# A minibinder on the helical face of an HxlR family regulator

The binder covers a mostly helical surface of a bacterial HxlR family transcriptional regulator, where leucines and tryptophans lie between charged side chains. The starting design has 74 residues in three helices.

Target: MVVLDLLGRRTTLRILWELRGEPLTFRALQEACETNARLLNTRLAELKASGLVEHGEGGYCMTAEGRRLEAALQPLLGWAKQWAKRDPDGFDAADREQSGQER

Starting design: SQNFSRGELFLIKEFAELFVEAGMSPEEAEAMMRREGAKEAAKMSPEERAKFEKEYLRPQKAIIELLKKLKAAQ

Here is the predicted structure of the unmutated complex.
């Protein structure tokens, strides 16, 4: 399954998801996002330049603007988690056998 | 209004590109966003819901318009 790889390619959404709680150090965030340091550093730089994330003594956290936008777009974050679950094989993998109980 | 913050513009682009990667048509993406937004709004007080719907609708339209442009440029 390549779900985590696809989320890593869209690391921005994963960073915002992981920063909903406590500030995280670079290493903690890298581990939580399951990404390499180069990609994480690039996306953090972009998020900082866009005013969504800041880096303080406790680590990275969302700014006030970042928290407002994360809350406003949370339905799309939920969809992204579901899309990541289905994308490796698509929804059609569930169809092959049947009807299982998939609800 | 057409004045998005830098953070809003950044996220609008990120979601539109994600929908391209997911192979979603603009119609499918719009329907999904409406459905998911309605589910989230149902959890809110009336005051919270009004603010959420306003803040969700603006980026939703912008994401869909950008998605249309990205697919047309293919």
């Amino acid at each position: 399954m390549v779900v985590l790889d696809l989320l890593g390619r869209r690391t921005t959404l994963r960073i915002l998801w992981e920063l909903r709680g406590e500030p995280l150090t670079f290493r903690a965030l890298q581990e939580a996002c399951e990404t390499n340091a180069r990609l994480l550093n690039t996306r953090l730089a972009e998020l900082k330049a866009s005013g969504l994330v800041e880096h303080g003594e406790g680590g990275y956290c969302m700014t006030a603007e970042g928290r407002r936008l994360e809350a406003a777009l949370q339905p799309l974050l939920g969809w992204a988690k579901q899309w990541a679950k289905r994308d490796p094989d698509g929804f059609d993998a569930a169809d092959r056998e049947q009807s299982g109980q998939e609800r | 209004s057409q004045n998005f913050s830098r953070g809003e513009l950044f996220l609008i682009k990120e979601f539109a590109e994600l929908f391209v990667e997911a192979g979603m048509s603009p119609e499918e993406a719009e329907a999904m966003m409406r459905r998911e937004g309605a589910k989230e709004a149902a959890k809110m007080s009336p005051e919270e819901r009004a603010k959420f719907e306003k803040e969700y609708l603006r980026p939703q339209k912008a994401i869909i318009e950008l998605l249309k442009k990205l697919k047309a440029a293919q």

All structures here are computed, as is every verdict on whether a swap helps, harms or preserves binding; nothing is measured. Swaps are always in the binder, and each candidate is built on the running best, initially the starting design.

## E8R+E21W

Binder E8 rests against target L69, and E21 forms a salt bridge with target R10. Due to these swaps, the predicted interaction is severely undermined. The candidate has no reliable placement on the target. Reversing one charge and removing a salt bridge could each be responsible.

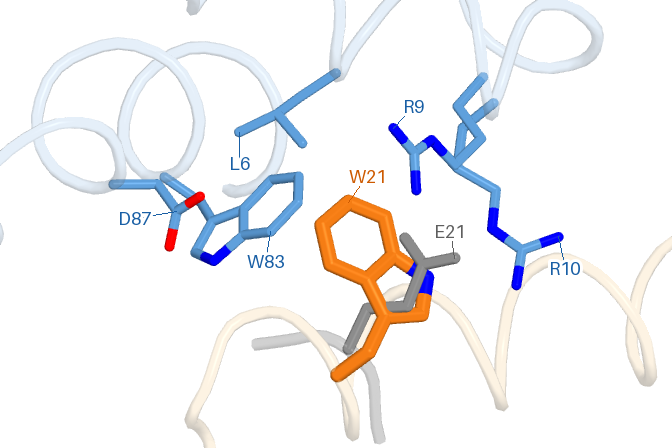
E21W is overlaid on the earlier pose near target L6, R9, R10 and W83, with the old side chain gray, the new one orange and target residues blue. Here and below, any dashes link polar atoms that lie close in one sampled model; the discussion ignores those that don't recur across predictions.

## A22M+E36R+E40Y

Binder A22 touches target W83, E40 lies against target P75, and E36 only grazes that proline. With these swaps, the modelled association improves, and the candidate becomes the running best.

M22 reaches target W79, W83 and F91, R36 lies along W79, and Y40 covers Q74 and P75 while hydrogen-bonding to Q74. Covering more nonpolar surface probably helps, though no swap can be credited alone. Binder E14 and E17 now pair with target R9 instead of R10.

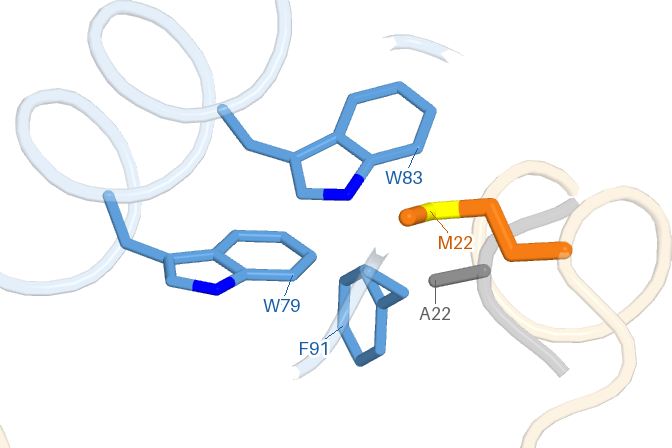
A22M is shown with target W79, W83 and F91.

## F15W+E17A+Y56W

Binder F15 sits among target L13, L76 and L77, E17 pairs with target R9, and Y56 meets target L73, P75 and L76. As a result of the swaps, predicted affinity drops steeply. No dependable pose emerges. The tryptophans may be too bulky, and alanine cannot keep the salt bridge.

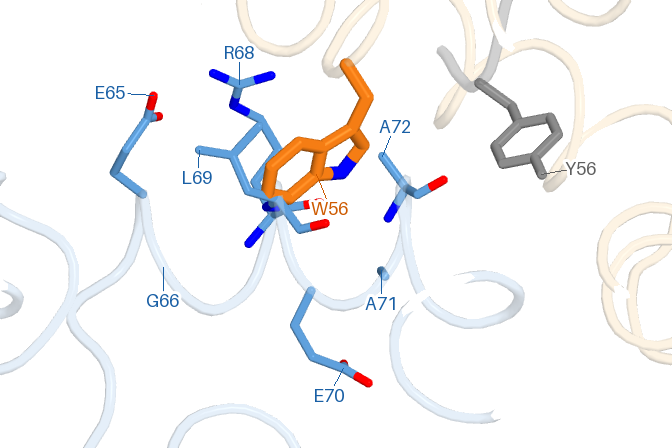
Y56W is overlaid on the earlier pose near target R68, L69 and A72.

## R6Y+F19L+Y56F

Binder R6 hydrogen-bonds to the backbone of target A49, F19 leans on target W79, and Y56 covers target L73, P75 and L76. Following these swaps, the target is expected to be bound far worse than by the running best.

Y6 lies against target A49 and S50 without the hydrogen bond, and L19 hardly reaches W79. F56 keeps the tyrosine's partners and adds A72, so the other swaps look likelier causes, along with binder E21 losing its bridge to target R9.

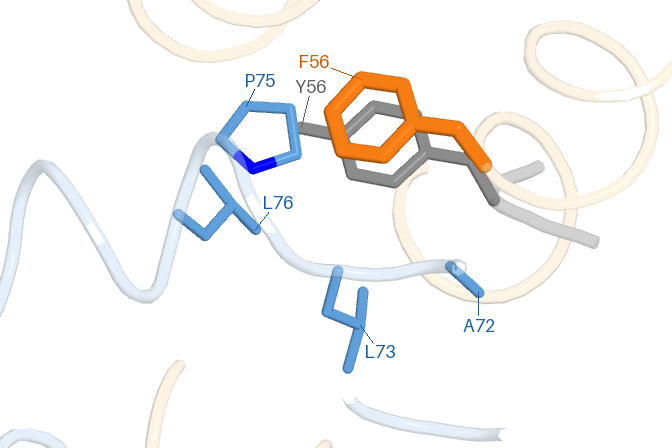
Y56F is shown with target A72, L73, P75 and L76.

## R36E+K61P

Binder R36 lies along target W79, while K61 has no lasting contact with the target. The predicted consequence of this pair is much worse binding, and the model cannot place the candidate with confidence. Proline lacks a backbone amide hydrogen and may disrupt the third helix, although the charge reversal is not separated from it here.

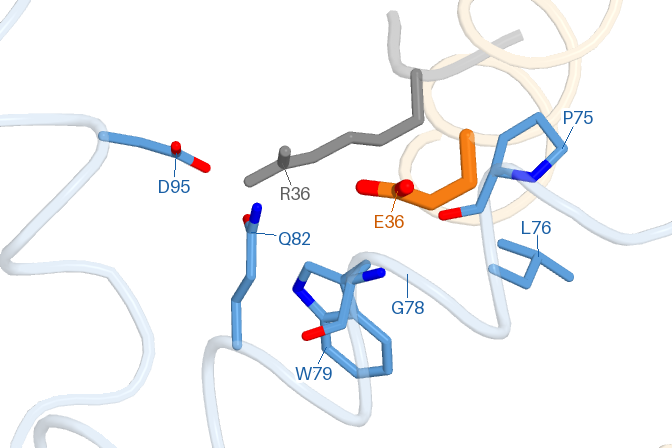
R36E is overlaid on the earlier pose near target P75, W79 and Q82.

## E14M+F15R

Binder E14 bridges to target R9, and F15 nestles against target L13, L76 and L77. According to the structural model, these swaps greatly decrease binding. The pose becomes uncertain. Burying an arginine among leucines is probably costly, and the salt bridge goes too.

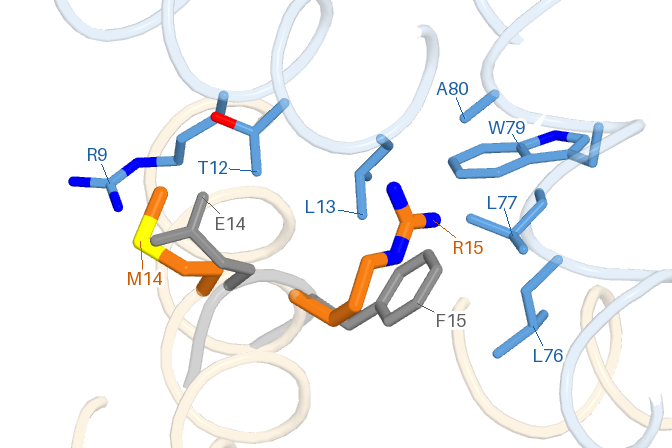
F15R and E14M are overlaid on the earlier pose near target R9, L13, L76 and L77.

## M22L+F52M+E55A

Binder M22 contacts target W79, W83 and F91, F52 covers target P75, and E55 brushes target A72. Due to the swaps, the computed interaction is badly undermined, with no convincing pose. Losing an aromatic ring against proline is one possible cause, but the three effects cannot be separated.

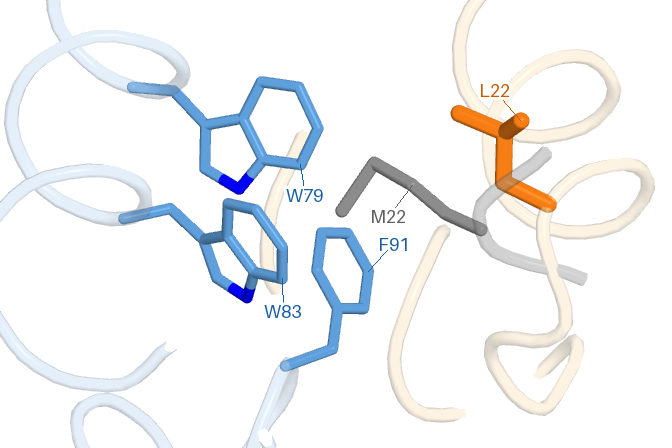
M22L is overlaid on the earlier pose near target W79, W83 and F91.

## F10I+Y40D

Binder F10 fills a site formed by target T12, E46, L47, S50 and L52, and Y40 lies over target Q74 and P75. With these swaps, the predicted association deteriorates sharply. The binder finds no settled position, perhaps because neither isoleucine nor aspartate supplies the broad face of a ring.

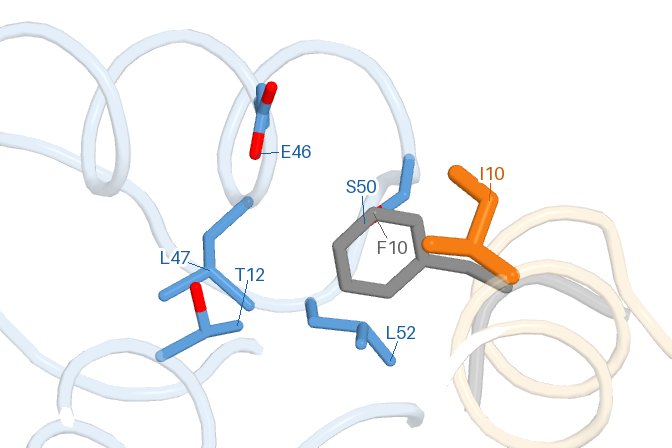
F10I is overlaid on the earlier pose near target T12, E46, L47, S50 and L52.

## L11N+M22L+M24A

Binder L11 sits among target L16, L52, L69 and L73, while M22 and the loop residue M24 both touch target W79. As a result of the swaps, expected affinity falls a long way. No trustworthy pose remains. Polar asparagine suits a leucine pocket poorly, though the methionine changes may contribute.

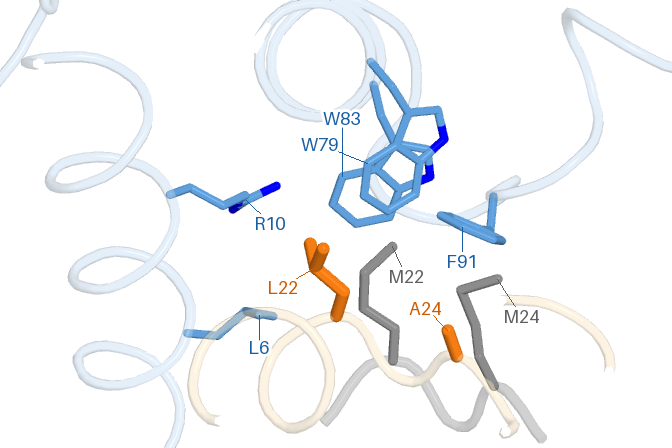
M22L and M24A are overlaid on the earlier pose near target W79, W83 and F91.

## F15V+L18D+Y56M

Binder F15 and Y56 both touch target L76 and nearby leucines, and L18 meets target W79. Following these swaps, the target is predicted to be bound much less well than by the running best. The placement is unreliable. Removing both rings while setting a charge beside the tryptophan probably strips away too much nonpolar contact.

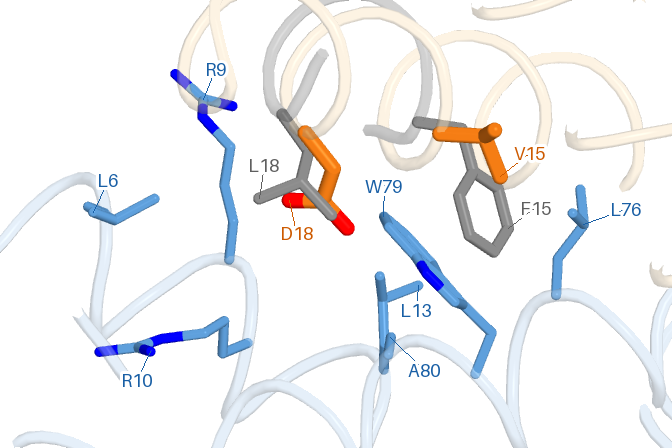
L18D and F15V are overlaid on the earlier pose near target L13, L76 and W79.

## F15Y+L18V+M24K

Binder F15 contacts target L13, L76 and L77, while L18 and M24 rest on target W79. For this combination, modelled binding worsens greatly.

Y15 retains L13 and L76 and hydrogen-bonds to the backbone of L77. V18 touches W79 and W83, but K24 leaves W79, and binder E17 loses its bridge to target R9. The new hydrogen bond may not repay burying a hydroxyl, though the other losses could matter as much.

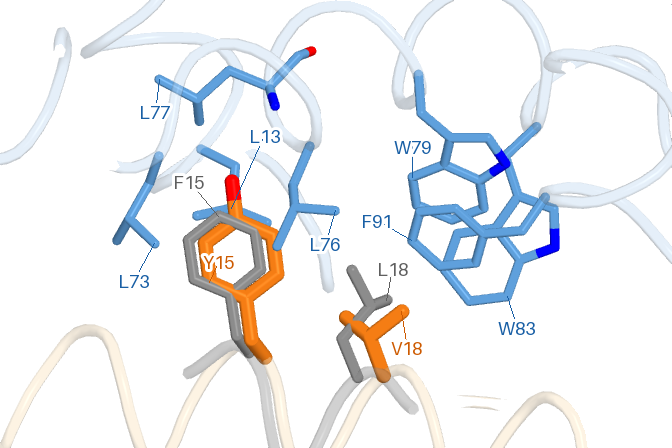
F15Y and L18V are shown with target L13, L76, L77, W79 and W83.

## E17G+M22Q+Y40E

Binder E17 pairs with target R9, M22 touches target W79, W83 and F91, and Y40 covers target Q74 and P75. The structural model indicates that these swaps strongly decrease binding, and it offers no secure pose. Glycine removes the salt bridge and may loosen the first helix, while glutamate gives up the ring over P75.

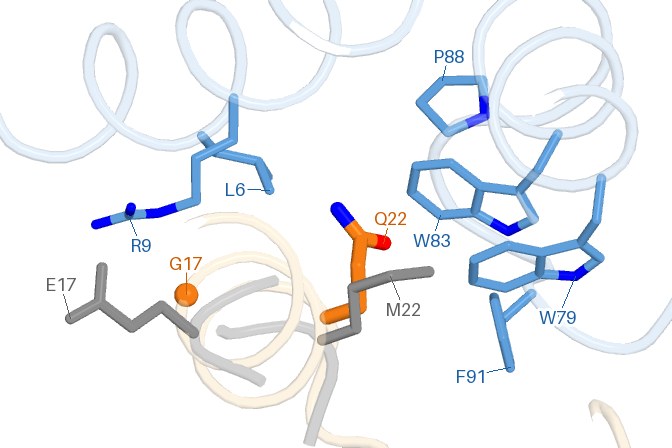
M22Q and E17G are overlaid on the earlier pose near target R9, W79, W83 and F91.

## R36E+P59V

Binder R36 rests on target W79, and P59 on target L73. Due to these swaps, the predicted interaction is reinforced, and both carry forward into the new running best.

E36 and V59 keep the same partners, so the contacts do little to explain the gain. Removing a proline may steady the third helix. Since R36E is tolerated here, K61P becomes the likelier cause of the loss with R36E+K61P.

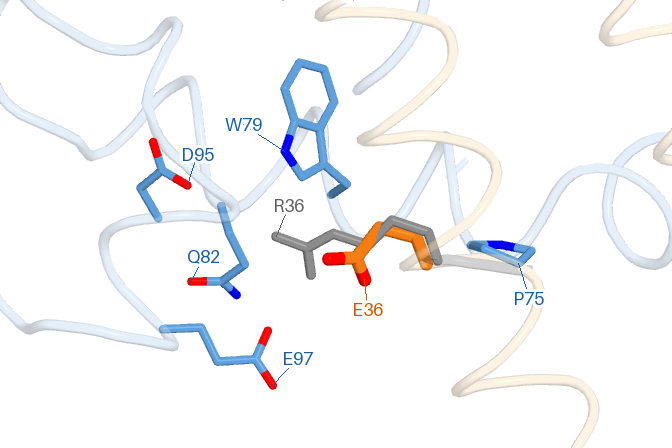
R36E is shown with target P75, W79 and Q82.

## R6N+M32Y+Y40S

Binder R6 hydrogen-bonds to the backbone of target A49, M32 touches target L76 and W79, and Y40 covers target Q74 and P75. With these swaps, the modelled association deteriorates.

Y32 keeps the methionine's partners, but N6 loses the hydrogen bond and S40 scarcely reaches P75. The shorter side chains at 6 and 40 are the more plausible causes.

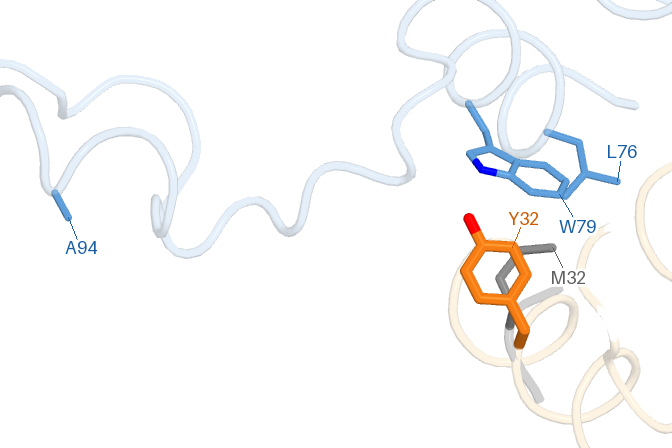
M32Y is shown with target L76, W79 and A94.

## E14L+M22N+G37F

Binder E14 bridges to target R9, M22 contacts target W79, W83 and F91, and G37 is marginally in touch with target P75. As a result of the swaps, predicted affinity increases, making this candidate the running best.

L14 trades the salt bridge for packing against target R9, T12 and L13. N22 touches only W83 but hydrogen-bonds to it, and F37 still just grazes P75. Binder F15 also gains target A80. A broader nonpolar face on the first helix may explain the improvement, though no swap is isolated.

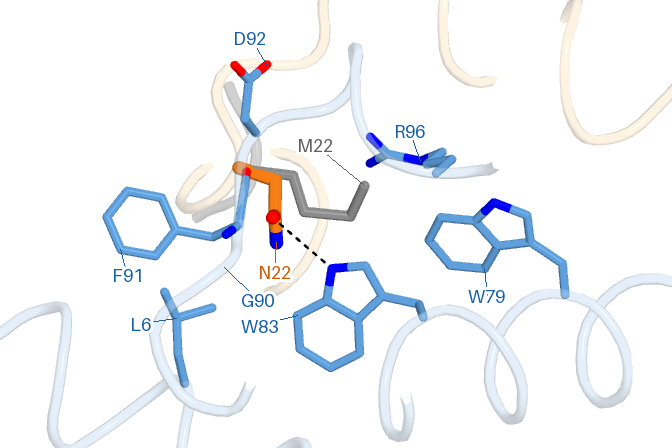
M22N is shown with target W79, W83 and F91.

## F15M+L18A

Binder F15 contacts target L13, L76, L77 and A80, and L18 spans target R9, W79 and W83. Following these swaps, the target is expected to be bound far more weakly than by the running best.

M15 picks up W79 but misses L77 and A80, while A18 keeps only W83. Together they probably leave the middle of the interface underfilled.

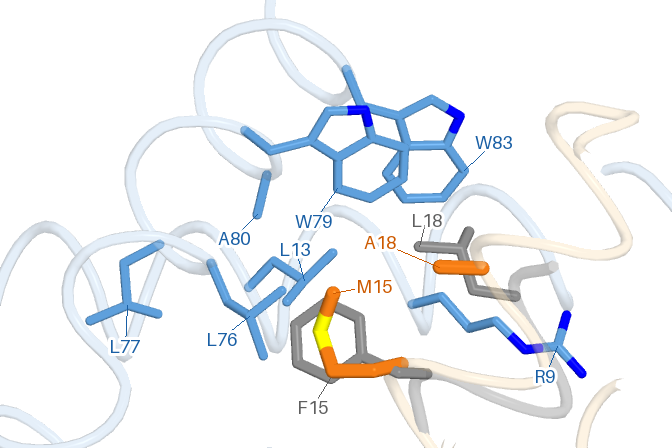
F15M and L18A are shown with target R9, L13, L76, W79 and W83.

## G7S+F15I+M32L

Binder G7 makes a backbone hydrogen bond with target S50, F15 occupies the pocket at target L13, L76, L77 and A80, and M32 touches target W79. Here the computed consequence is much worse binding.

S7 keeps its bond and adds another, and L32 stays on W79, but I15 holds only L76. The poorly filled pocket is the likeliest explanation, although serine could also crowd the close backbone approach.

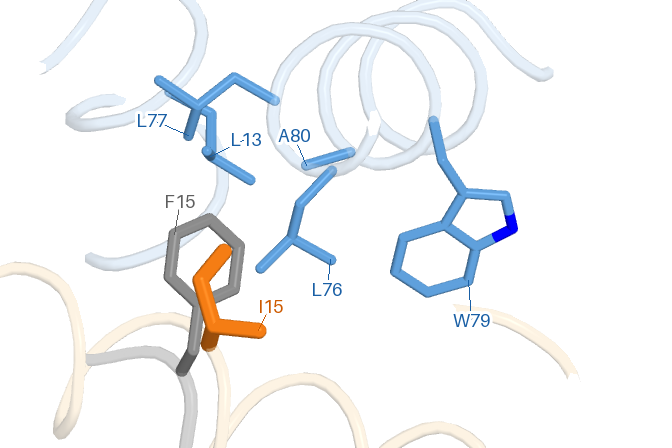
F15I is shown with target L13, L76, L77, W79 and A80.

## L14G+F52H+E55N

Binder L14 lies against target R9, T12 and L13, F52 covers target A72 and P75, and E55 bridges to target R68. According to the structural model, these swaps decrease binding by a wide margin.

G14 hardly meets R9, H52 makes no persistent contact, and N55 loses the bridge. Each gives something up, so the loss is probably shared.

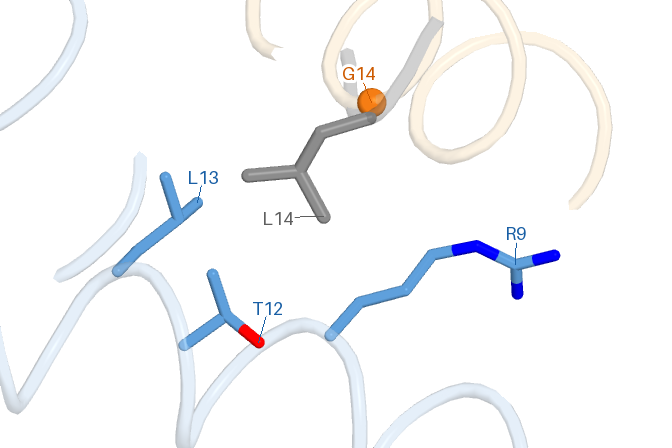
L14G is shown with target R9, T12 and L13.

## E17T+E55M+I63M

Binder E17 and E55 form salt bridges with target R9 and R68 respectively, and I63 skims target L76. Due to these swaps, the predicted interaction is undermined.

T17 still touches R9, M55 lies against target R68, L69 and A72, and M63 reaches L76. The added packing apparently fails to offset the lost salt bridges and binder F52 slipping off target P75.

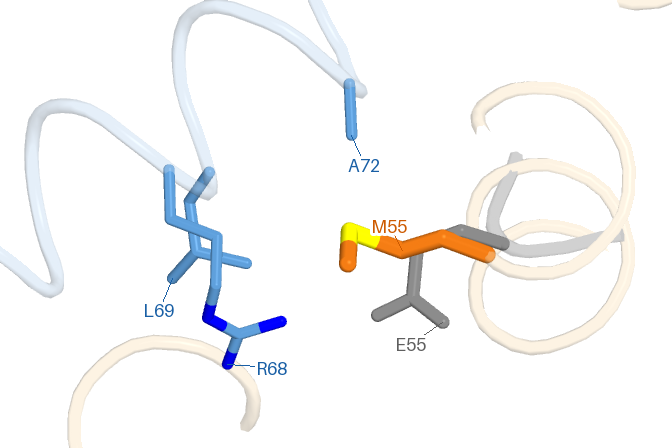
E55M is shown with target R68, L69 and A72.

## The resulting design

The best design overall is the E14L+M22N+G37F candidate. Relative to the start it carries E14L+A22N+G37F+E40Y+P59V, with position 36 back at glutamate. It is predicted to bind far better than the starting design, with a confidently modelled interface.

Final design: SQNFSRGELFLIKLFAELFVENGMSPEEAEAMMRREFAKYAAKMSPEERAKFEKEYLRVQKAIIELLKKLKAAQ

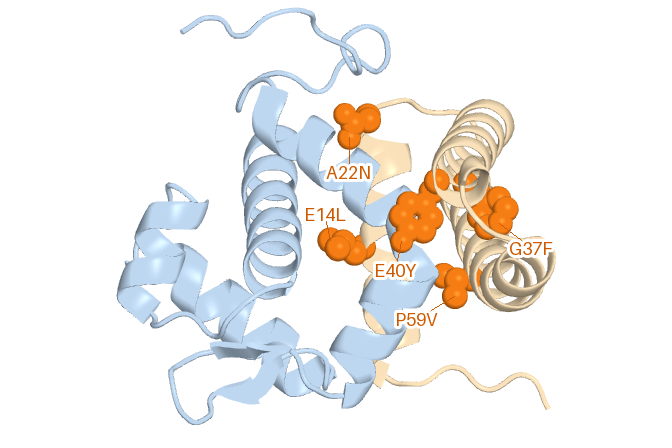
The final complex shows the target in pale blue and the binder in pale orange, with side chains that differ from the start as orange spheres.

## What this target wants

The predictions favor a nonpolar face on the binder's first helix: F10 beside target L47 and L52, L11 against L52 and L69, L14 over T12 and L13, F15 among L13, L76, L77 and A80, and L18 and F19 on W79. Every candidate that replaces F15 is predicted to bind far worse, though always alongside other swaps. From the other helices, the favored design places aromatic Y40 and F52 on target P75, with Y56 and V59 against L73.

Around this core, the models favor binder E17 and E21 near target R9, E55 near R68, R6 reaching the backbone of A49, and N22 hydrogen-bonding to W83. A salt bridge can be dispensable where packing replaces it, as at position 14, but the same trade does not pay in the candidate carrying E55M.

The predictions argue against polar or charged side chains in the leucine pockets, shrinking the core residues, and proline in the third helix. Since the swaps all come in groups, each single-position preference remains an inference.